Editing a nanobody against phage tail assembly chaperone G

The target is phage tail assembly chaperone G from Macrococcus, or possibly one domain of it: MRKINLITDLEKGTKKEFTSSFTKGSLAMRALKIGKAFEDMPEGVTPDIELIDELADVVAESYNGQFTKEEMLDGIDAPELFEILMEQLQSIFAKKEVSDTTKDFLDKKNK

The starting nanobody, numbered sequentially along its chain: QVQLQESGGGLVQPGGSLRLSCAASGTTHGLFFMGWYRQAPGKERELVASIFIRRLQKYAESVEGRFTISRDNVKNTLYLQMNSLKPEDTAMYYCRDLIDDSWGQGTQVTVSS

Co-folded model of the target and the binder:
Amino acid sequence: MRKINLITDLEKGTKKEFTSSFTKGSLAMRALKIGKAFEDMPEGVTPDIELIDELADVVAESYNGQFTKEEMLDGIDAPELFEILMEQLQSIFAKKEVSDTTKDFLDKKNK
Amino acid sequence: QVQLQESGGGLVQPGGSLRLSCAASGTTHGLFFMGWYRQAPGKERELVASIFIRRLQKYAESVEGRFTISRDNVKNTLYLQMNSLKPEDTAMYYCRDLIDDSWGQGTQVTVSS
């Protein structure tokens, strides 16, 4: 089960966890094309803003209308944005054991 | 269908290093989501490291700082550089394509004095 934590009220510092248990096949196909585009970039090249914007579209749509793209982008601290979007893209393809194991590793590392 | 072939395993002393290779052929999507797994005798297979689109690398806590996953797009080969090896790293190591769930046959790593 995929999840994302977003700031929903900046003044109060309120965060909310959203989950997704279903990703449409058509959306997974779009995600694959985006992943291929990132893979084809030379290392060290900054991605086009249009590619990042398309990534944000796919990630937001993968949560099935629980929030808009703008709400998602405004709910993530700017220095964290690209890393969170890449984690979300990976999570569309991740097997359950990889997602669970990777999350456990990250949680232990951050402790 | 992706075919994966590991190599580079062997016997090494504690503190030593090895580099594992996984040669890939037959992929239609490239090697953009790949992983190294290991299985010690009597234990379950576990994820050691993964690489997604050459931009996001992740490591098991037990190997972080010692192991490095990488790939070579020209050679279509995945690597695992293993440094500061310990006896507990002894296992059969497998590469896996995480998009189509293909596995290699494995290469044995034995760390013993």
């Amino acid at each position: 089960m995929r999840k994302i934590n977003l700031i929903t009220d900046l003044e109060k510092g309120t965060k909310k966890e959203f989950t997704s248990s279903f990703t449409k096949g058509s959306l997974a196909m779009r995600a694959l094309k985006i992943g291929k585009a990132f893979e084809d970039m030379p290392e060290g090249v900054t991605p086009d803003i249009e590619l990042i914007d398309e990534l944000a579209d796919v990630v937001a749509e993968s949560y099935n209308g629980q929030f808009t793209k703008e709400e998602m982008l405004d709910g993530i601290d700017a220095p964290e944005l690209f890393e969170i979007l890449m984690e979300q893209l990976q999570s569309i393809f991740a097997k359950k054991e990889v997602s669970d194991t990777t999350k456990d590793f990250l949680d232990k590392k951050n402790k | 269908q992706v075919q994966l072939q590991e190599s580079g395993g062997g016997l090494v002393q504690p503190g030593g290093s090895l580099r594992l290779s996984c040669a890939a052929s037959g992929t239609t999507h490239g090697l953009f989501f790949m992983g190294w797994y290991r299985q010690a005798p009597g234990k379950e297979r576990e994820l050691v490291a993964s690489i997604f689109i050459r931009r996001l690398q992740k490591y098991a806590e037990s190997v972080e700082g010692r192991f490095t996953i990488s790939r070579d797009n020209v050679k279509n080969t995945l690597y695992l550089q293993m440094n500061s090896l310990k006896p507990e790293d002894t296992a059969m190591y497998y590469c896996r394509d995480l998009i189509d769930d293909s596995w290699g046959q494995g290469t044995q790593v034995t760390v013993s004095s």

All structures and binding changes here are computed predictions, and none has been confirmed by measurement.

Problem: What happens when CDR2 takes F52A, R54E, K58R and Y59L together?

Solution: Computed binding goes down. In the starting nanobody, Phe52 rests against the target's Leu89, Gln90 and Phe93, while Lys58 forms a salt bridge with its Glu87. Alanine removes the ring, a plausible cost, but the model cannot place this variant reliably, so no single edit can be blamed.

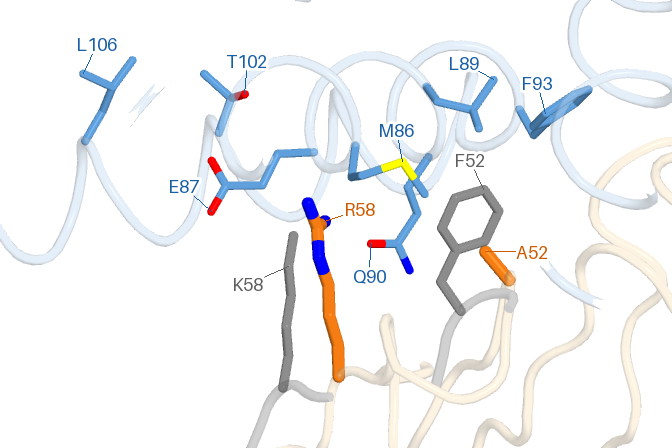
K58R and F52A near the target's Glu87, Leu89, Gln90 and Phe93, with old side chains gray, new ones orange and target residues blue. Dashes in these pictures mark polar contacts in a single prediction; a bond that most other predictions lack is treated as absent in the text.

Problem: How does the nanobody respond to F32D and F33I in CDR1, with F52Y and R54V in CDR2?

Solution: It is expected to be a weaker binder. The original Phe32 lies against the target's Leu32 and Glu39, and Phe33 against its Gln90, Phe93 and Ala94. The new pose is uncertain, but trading these rings for an acid and a smaller side chain may sacrifice nonpolar packing.

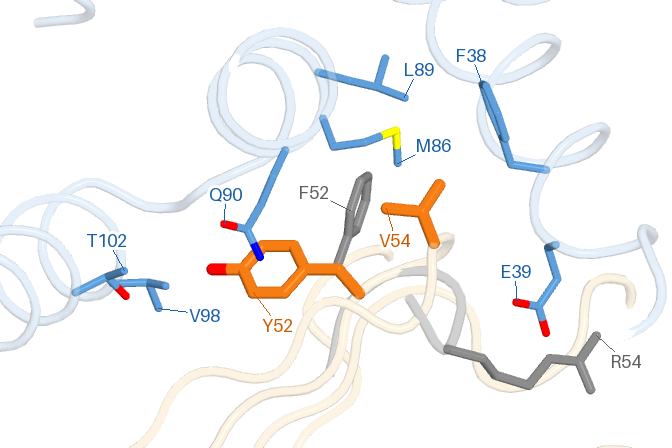
R54V and F52Y laid onto the earlier design's pose, near the target's Phe38, Glu39, Met86 and Gln90.

Problem: What about F32Y, R54G, K58Y and I99L, spread over all three CDRs?

Solution: The set is expected to hurt. Tyrosine cannot keep Lys58's salt bridge to the target's Glu87, and leucine reshapes a side chain that met its Phe93. With no dependable pose, the cause stays open.

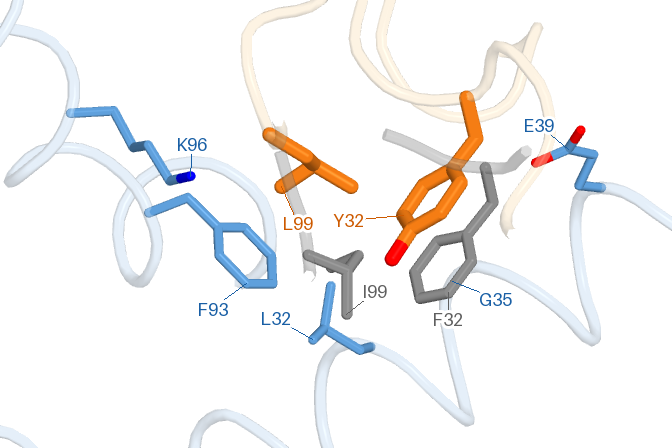
F32Y and I99L beside the target's Leu32, Glu39 and Phe93.

Problem: What follows from replacing arginines with R54V and R55L in CDR2 and R96W in CDR3?

Solution: This design is less likely to bind, by the model, and its placement is unclear. The nanobody's Arg54 and Arg55 only graze the target, but Arg96 pairs with its Glu97. Losing that salt bridge could matter, as could removing so much positive charge near acidic residues.

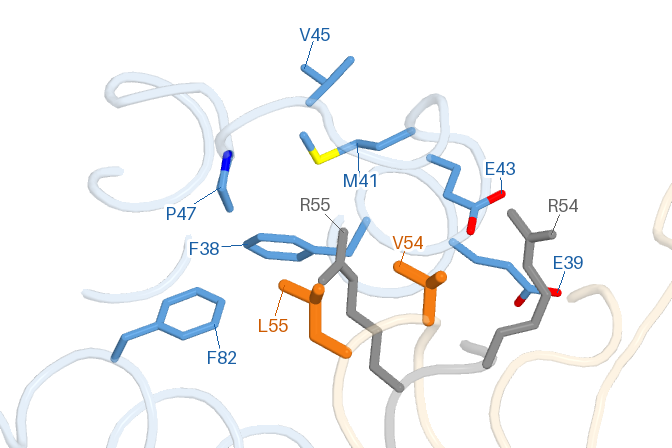
R55L and R54V near the target's Phe38, Glu39, Met41 and Pro47.

Problem: What does R55K do on its own in CDR2?

Solution: Computed binding stays about the same, so the starting nanobody remains the working design. Arg55 brushes the target's Phe38, Met41, Val45 and Pro47, while lysine makes no lasting contact. Neither charged side chain appears to get much from this nonpolar patch.

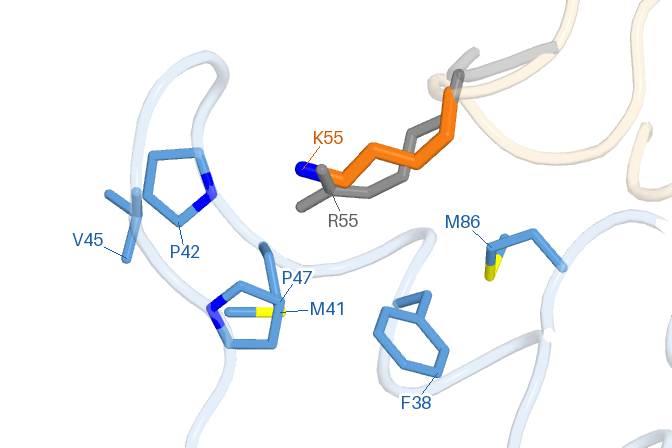
R55K near the target's Phe38, Met41, Val45 and Pro47.

Problem: And what does R55Y do at the same position?

Solution: Computed binding goes up, and this becomes the working design. Where arginine only skimmed the surface, Tyr55 settles against the target's Phe38, Phe82 and Met86. A broad ring probably suits these greasy side chains better than a flexible, charged one. Some contacts elsewhere fade, but the backbone of the nanobody's Arg54 gains a hydrogen bond to the target's Glu39.

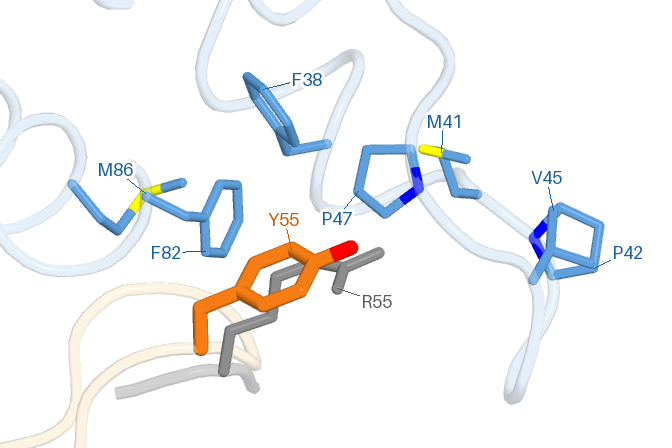
R55Y among the target's Phe38, Pro47, Phe82 and Met86.

Problem: How does the working design fare with H29Y in CDR1, plus F52Y and I53V in CDR2?

Solution: It is expected to be a much weaker binder, with no trustworthy pose. His29 has no stable contact to lose, but Phe52 sits among the target's Met86, Leu89, Gln90 and Phe93, and Ile53 meets its Glu39 and Met86. A hydroxyl may fit poorly at 52, although neither design carrying F52Y isolates it.

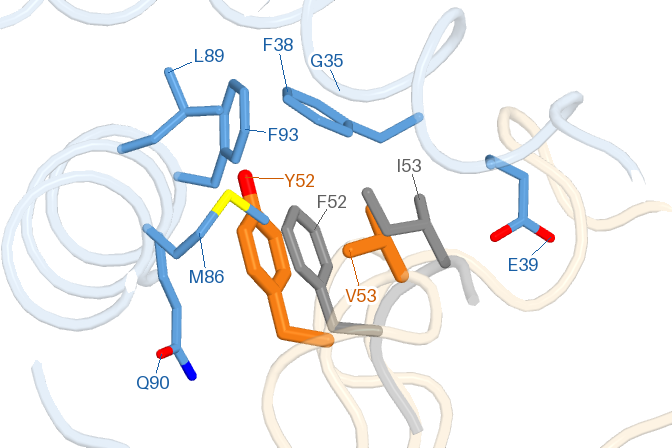
F52Y and I53V near the target's Glu39, Met86, Leu89 and Phe93.

Problem: What comes of H29D and F33W in CDR1, with I53A in CDR2?

Solution: These edits are expected to help, and all are carried forward. Trp33 covers the target's Gln90 and Phe93 as phenylalanine did, with a larger ring. Asp29 comes just within reach of the target's oppositely charged Lys36, and Ala53 touches its Glu39 and Met86 more lightly than isoleucine did. Tyr55 also gains a hydrogen bond to the backbone of the target's Val45. The credit belongs to the set.

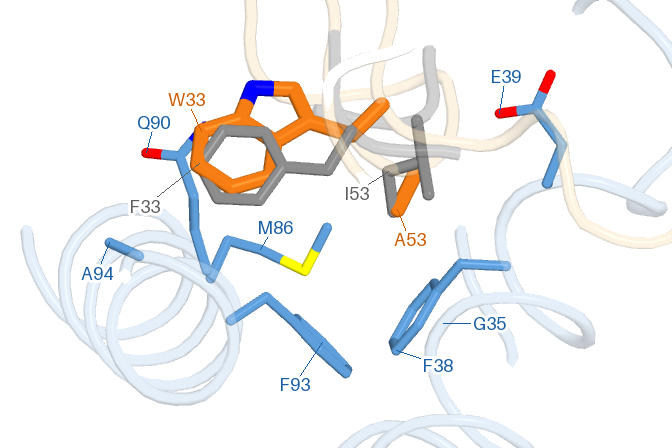
I53A and F33W near the target's Phe38, Glu39, Gln90 and Phe93.

Problem: What is the effect of F32Y and W33S in CDR1, together with K58N in CDR2?

Solution: Computed binding goes down sharply, and the model settles on no clear arrangement. In the working design, Phe32 and Trp33 both press on the target's Phe93, while Lys58 hydrogen-bonds to its Gln90. Serine offers little of tryptophan's surface, which may explain part of the loss.

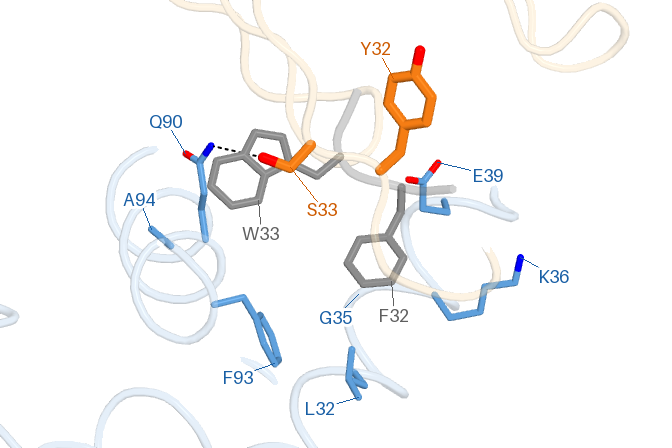
F32Y and W33S beside the target's Leu32, Glu39, Gln90 and Phe93.

Problem: What if each CDR takes one nonpolar swap: L31F, L56I and I99F?

Solution: The result is far less likely to bind, by the model. Before the edits, Leu31 grazes the target's Glu39, Leu56 lies along its Met86, Glu87 and Gln90, and Ile99 meets its Phe93. The swaps keep the chemistry, so shape may be the trouble, but the pose is too uncertain to say where.

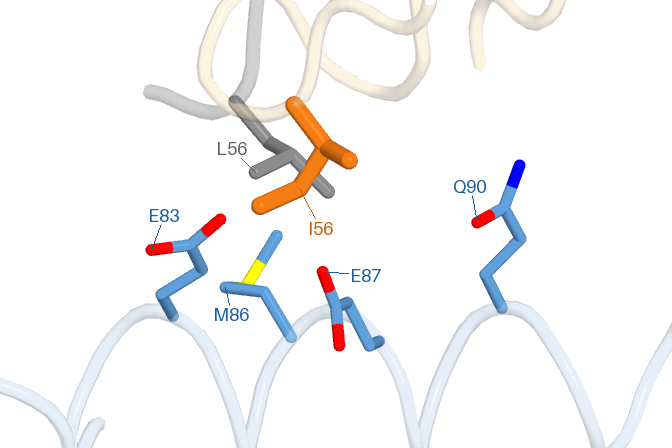
L56I beside the target's Glu83, Met86, Glu87 and Gln90.

Problem: What does D29I alone do in CDR1?

Solution: It is expected to hurt. Ile29 makes fuller contact than aspartate, against the target's Leu32 and Lys36, but the pose shifts. The nanobody's Phe32 loses its hold on the target's Leu32 and Glu39, and Arg54 loses its backbone hydrogen bond. The local gain seems to cost more elsewhere, and it gives up a charge that complements the lysine.

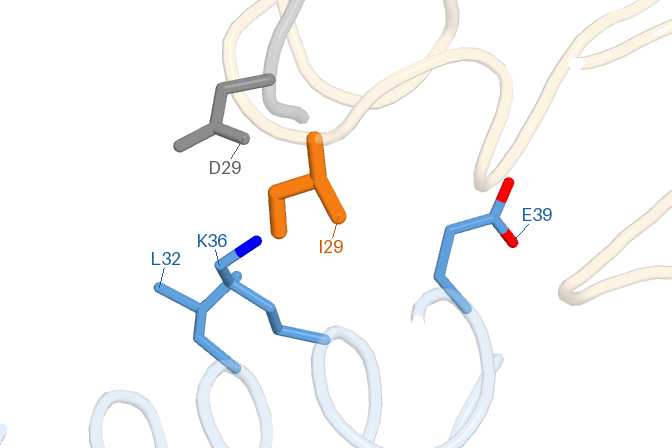
D29I near the target's Leu32, Lys36 and Glu39, with the old binder laid onto the new pose.

Problem: How do G30S and L31R in CDR1 combine with Q57I and K58D in CDR2?

Solution: The combination is expected to be a stronger binder and becomes the working design. Unlike glycine, Ser30 engages the target, touching Glu39 and hydrogen-bonding to Asp40. Position 58 trades a hydrogen bond with the target's Gln90 for contact with its Phe105. Arg31 only brushes the target's Glu39, position 57 still has no persistent contact, and Tyr55 loses its bond to the target's Val45. Serine's new bond is an appealing explanation, but it is not tested alone.

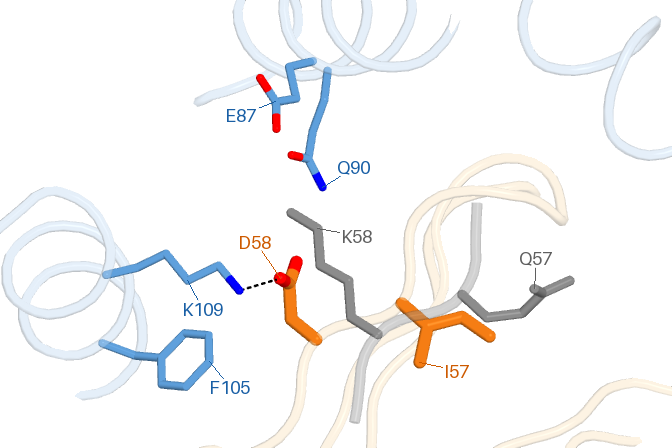
K58D and Q57I near the target's Glu87, Gln90, Phe105 and Lys109.

Problem: Does T28S in CDR1 make a difference?

Solution: Computed binding is essentially unchanged, and the edit is not kept. Neither threonine nor serine holds on to the target here, so the missing methyl group probably matters little.

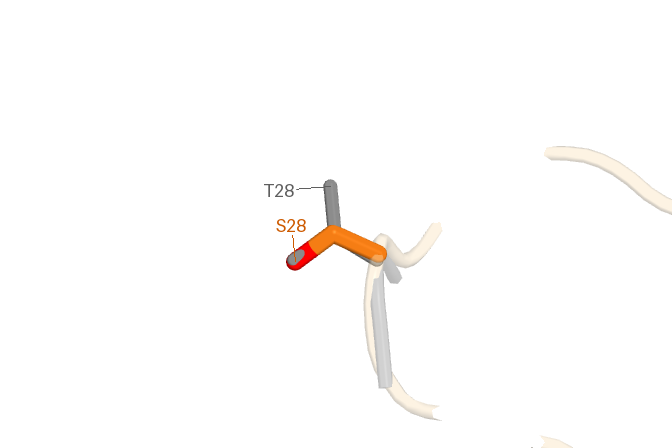
T28S, with no target residue close enough to be drawn.

Problem: Where do W33Y in CDR1, A53L in CDR2 and L98E in CDR3 lead?

Solution: Computed binding goes down. Tyr33 keeps tryptophan's partners and adds a hydrogen bond to the target's Gln90, Leu53 presses more firmly on its Phe38 and Glu39, and position 98 remains marginal. However, the nanobody's Arg54 and Asn73 both lose hydrogen bonds to the target's Glu39. Extra bulk at 53 may be disturbing them, though the other edits could contribute.

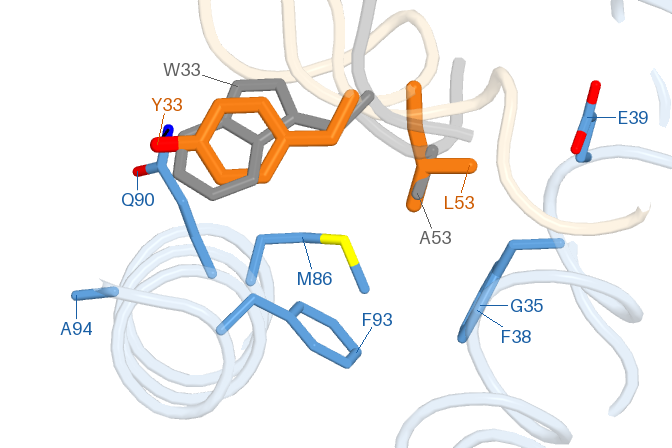
A53L and W33Y near the target's Phe38, Glu39, Gln90 and Phe93.

Problem: What happens with F32R in CDR1 and F52K, R54Y and Y59L in CDR2?

Solution: They are expected to hurt badly, and no reliable pose emerges. Phe32 and Phe52 both contact the target's Phe93, and Arg54 hydrogen-bonds to its Glu39 and the backbone of its Met41. Putting charges where the rings cover nonpolar surface is a likely cost.

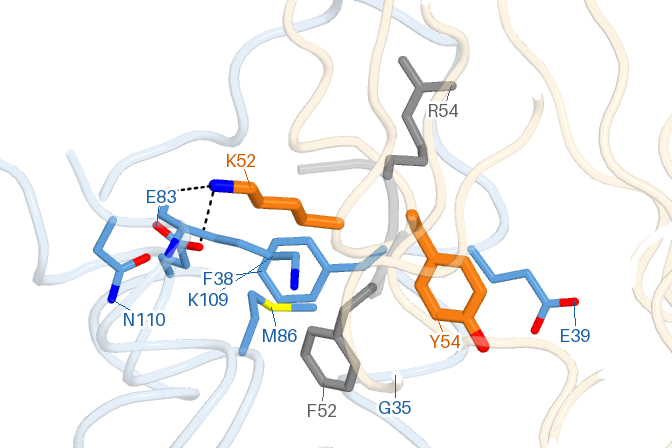
R54Y and F52K near the target's Phe38, Glu39, Glu83 and Met86.

Problem: What does A53H do by itself in CDR2?

Solution: The design is much less likely to bind, by the model. His53 fills the space by the target's Gly35, Phe38, Glu39 and Met86, which alanine only skimmed, and hydrogen-bonds to Glu39. Yet the nanobody's Ser30 loses its bond to the target's Asp40, Arg54 loses its backbone bond to Glu39, and Tyr55 leaves Phe38. The ring appears to push its neighbours out of place.

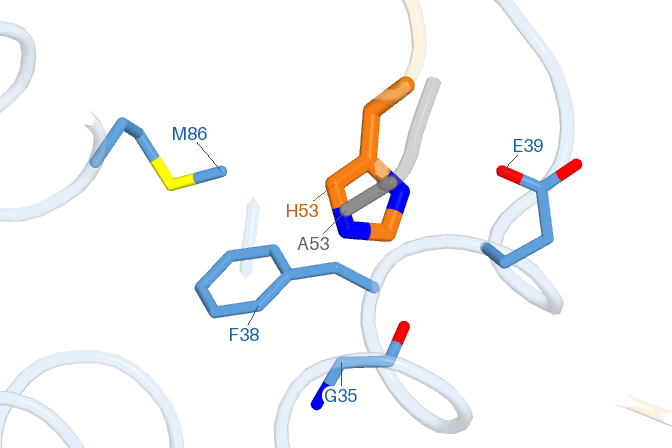
A53H beside the target's Gly35, Phe38, Glu39 and Met86.

The best design overall carries H29D, G30S, L31R, F33W, I53A, R55Y, Q57I and K58D. It is expected to be a much stronger binder than the start, with moderate confidence in the modelled interface. Its sequence is: QVQLQESGGGLVQPGGSLRLSCAASGTTDSRFWMGWYRQAPGKERELVASIFARYLIDYAESVEGRFTISRDNVKNTLYLQMNSLKPEDTAMYYCRDLIDDSWGQGTQVTVSS

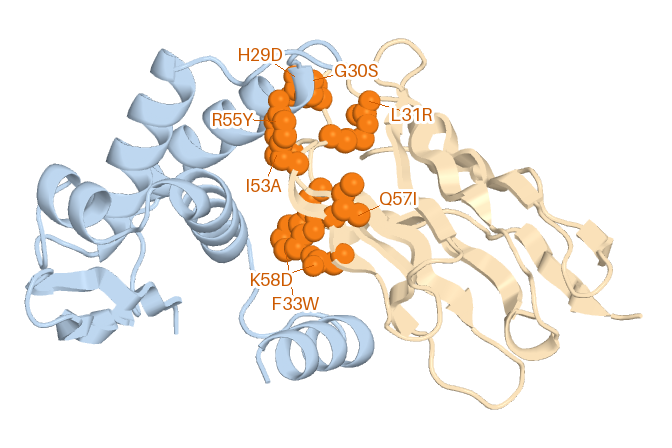
The final complex, with the target pale blue, the nanobody pale orange and side chains that differ from the start as orange spheres.

The predictions favor aromatic side chains over this target's nonpolar helical surface. The nanobody's Phe32, Trp33 and Phe52 gather around the target's Phe93 alongside Ile99, while Leu56 lies on its Met86, Glu87 and Gln90. Tyr55, the only gain traced to a single edit, covers the target's Phe38, Pro47, Phe82 and Met86.

Around that core, the model favors matching polar groups. The nanobody's Asp29 forms a salt bridge with the target's Lys36, Ser30 bonds to its Asp40, and the Arg54 backbone and framework Arg71 and Asn73 hold its Glu39. Alanine at 53 seems to leave room for this network.

The predictions argue against histidine at 53, isoleucine at 29 and, less directly, small or charged replacements for the core rings. A new contact appears to be a poor bargain when it displaces those around the target's Glu39.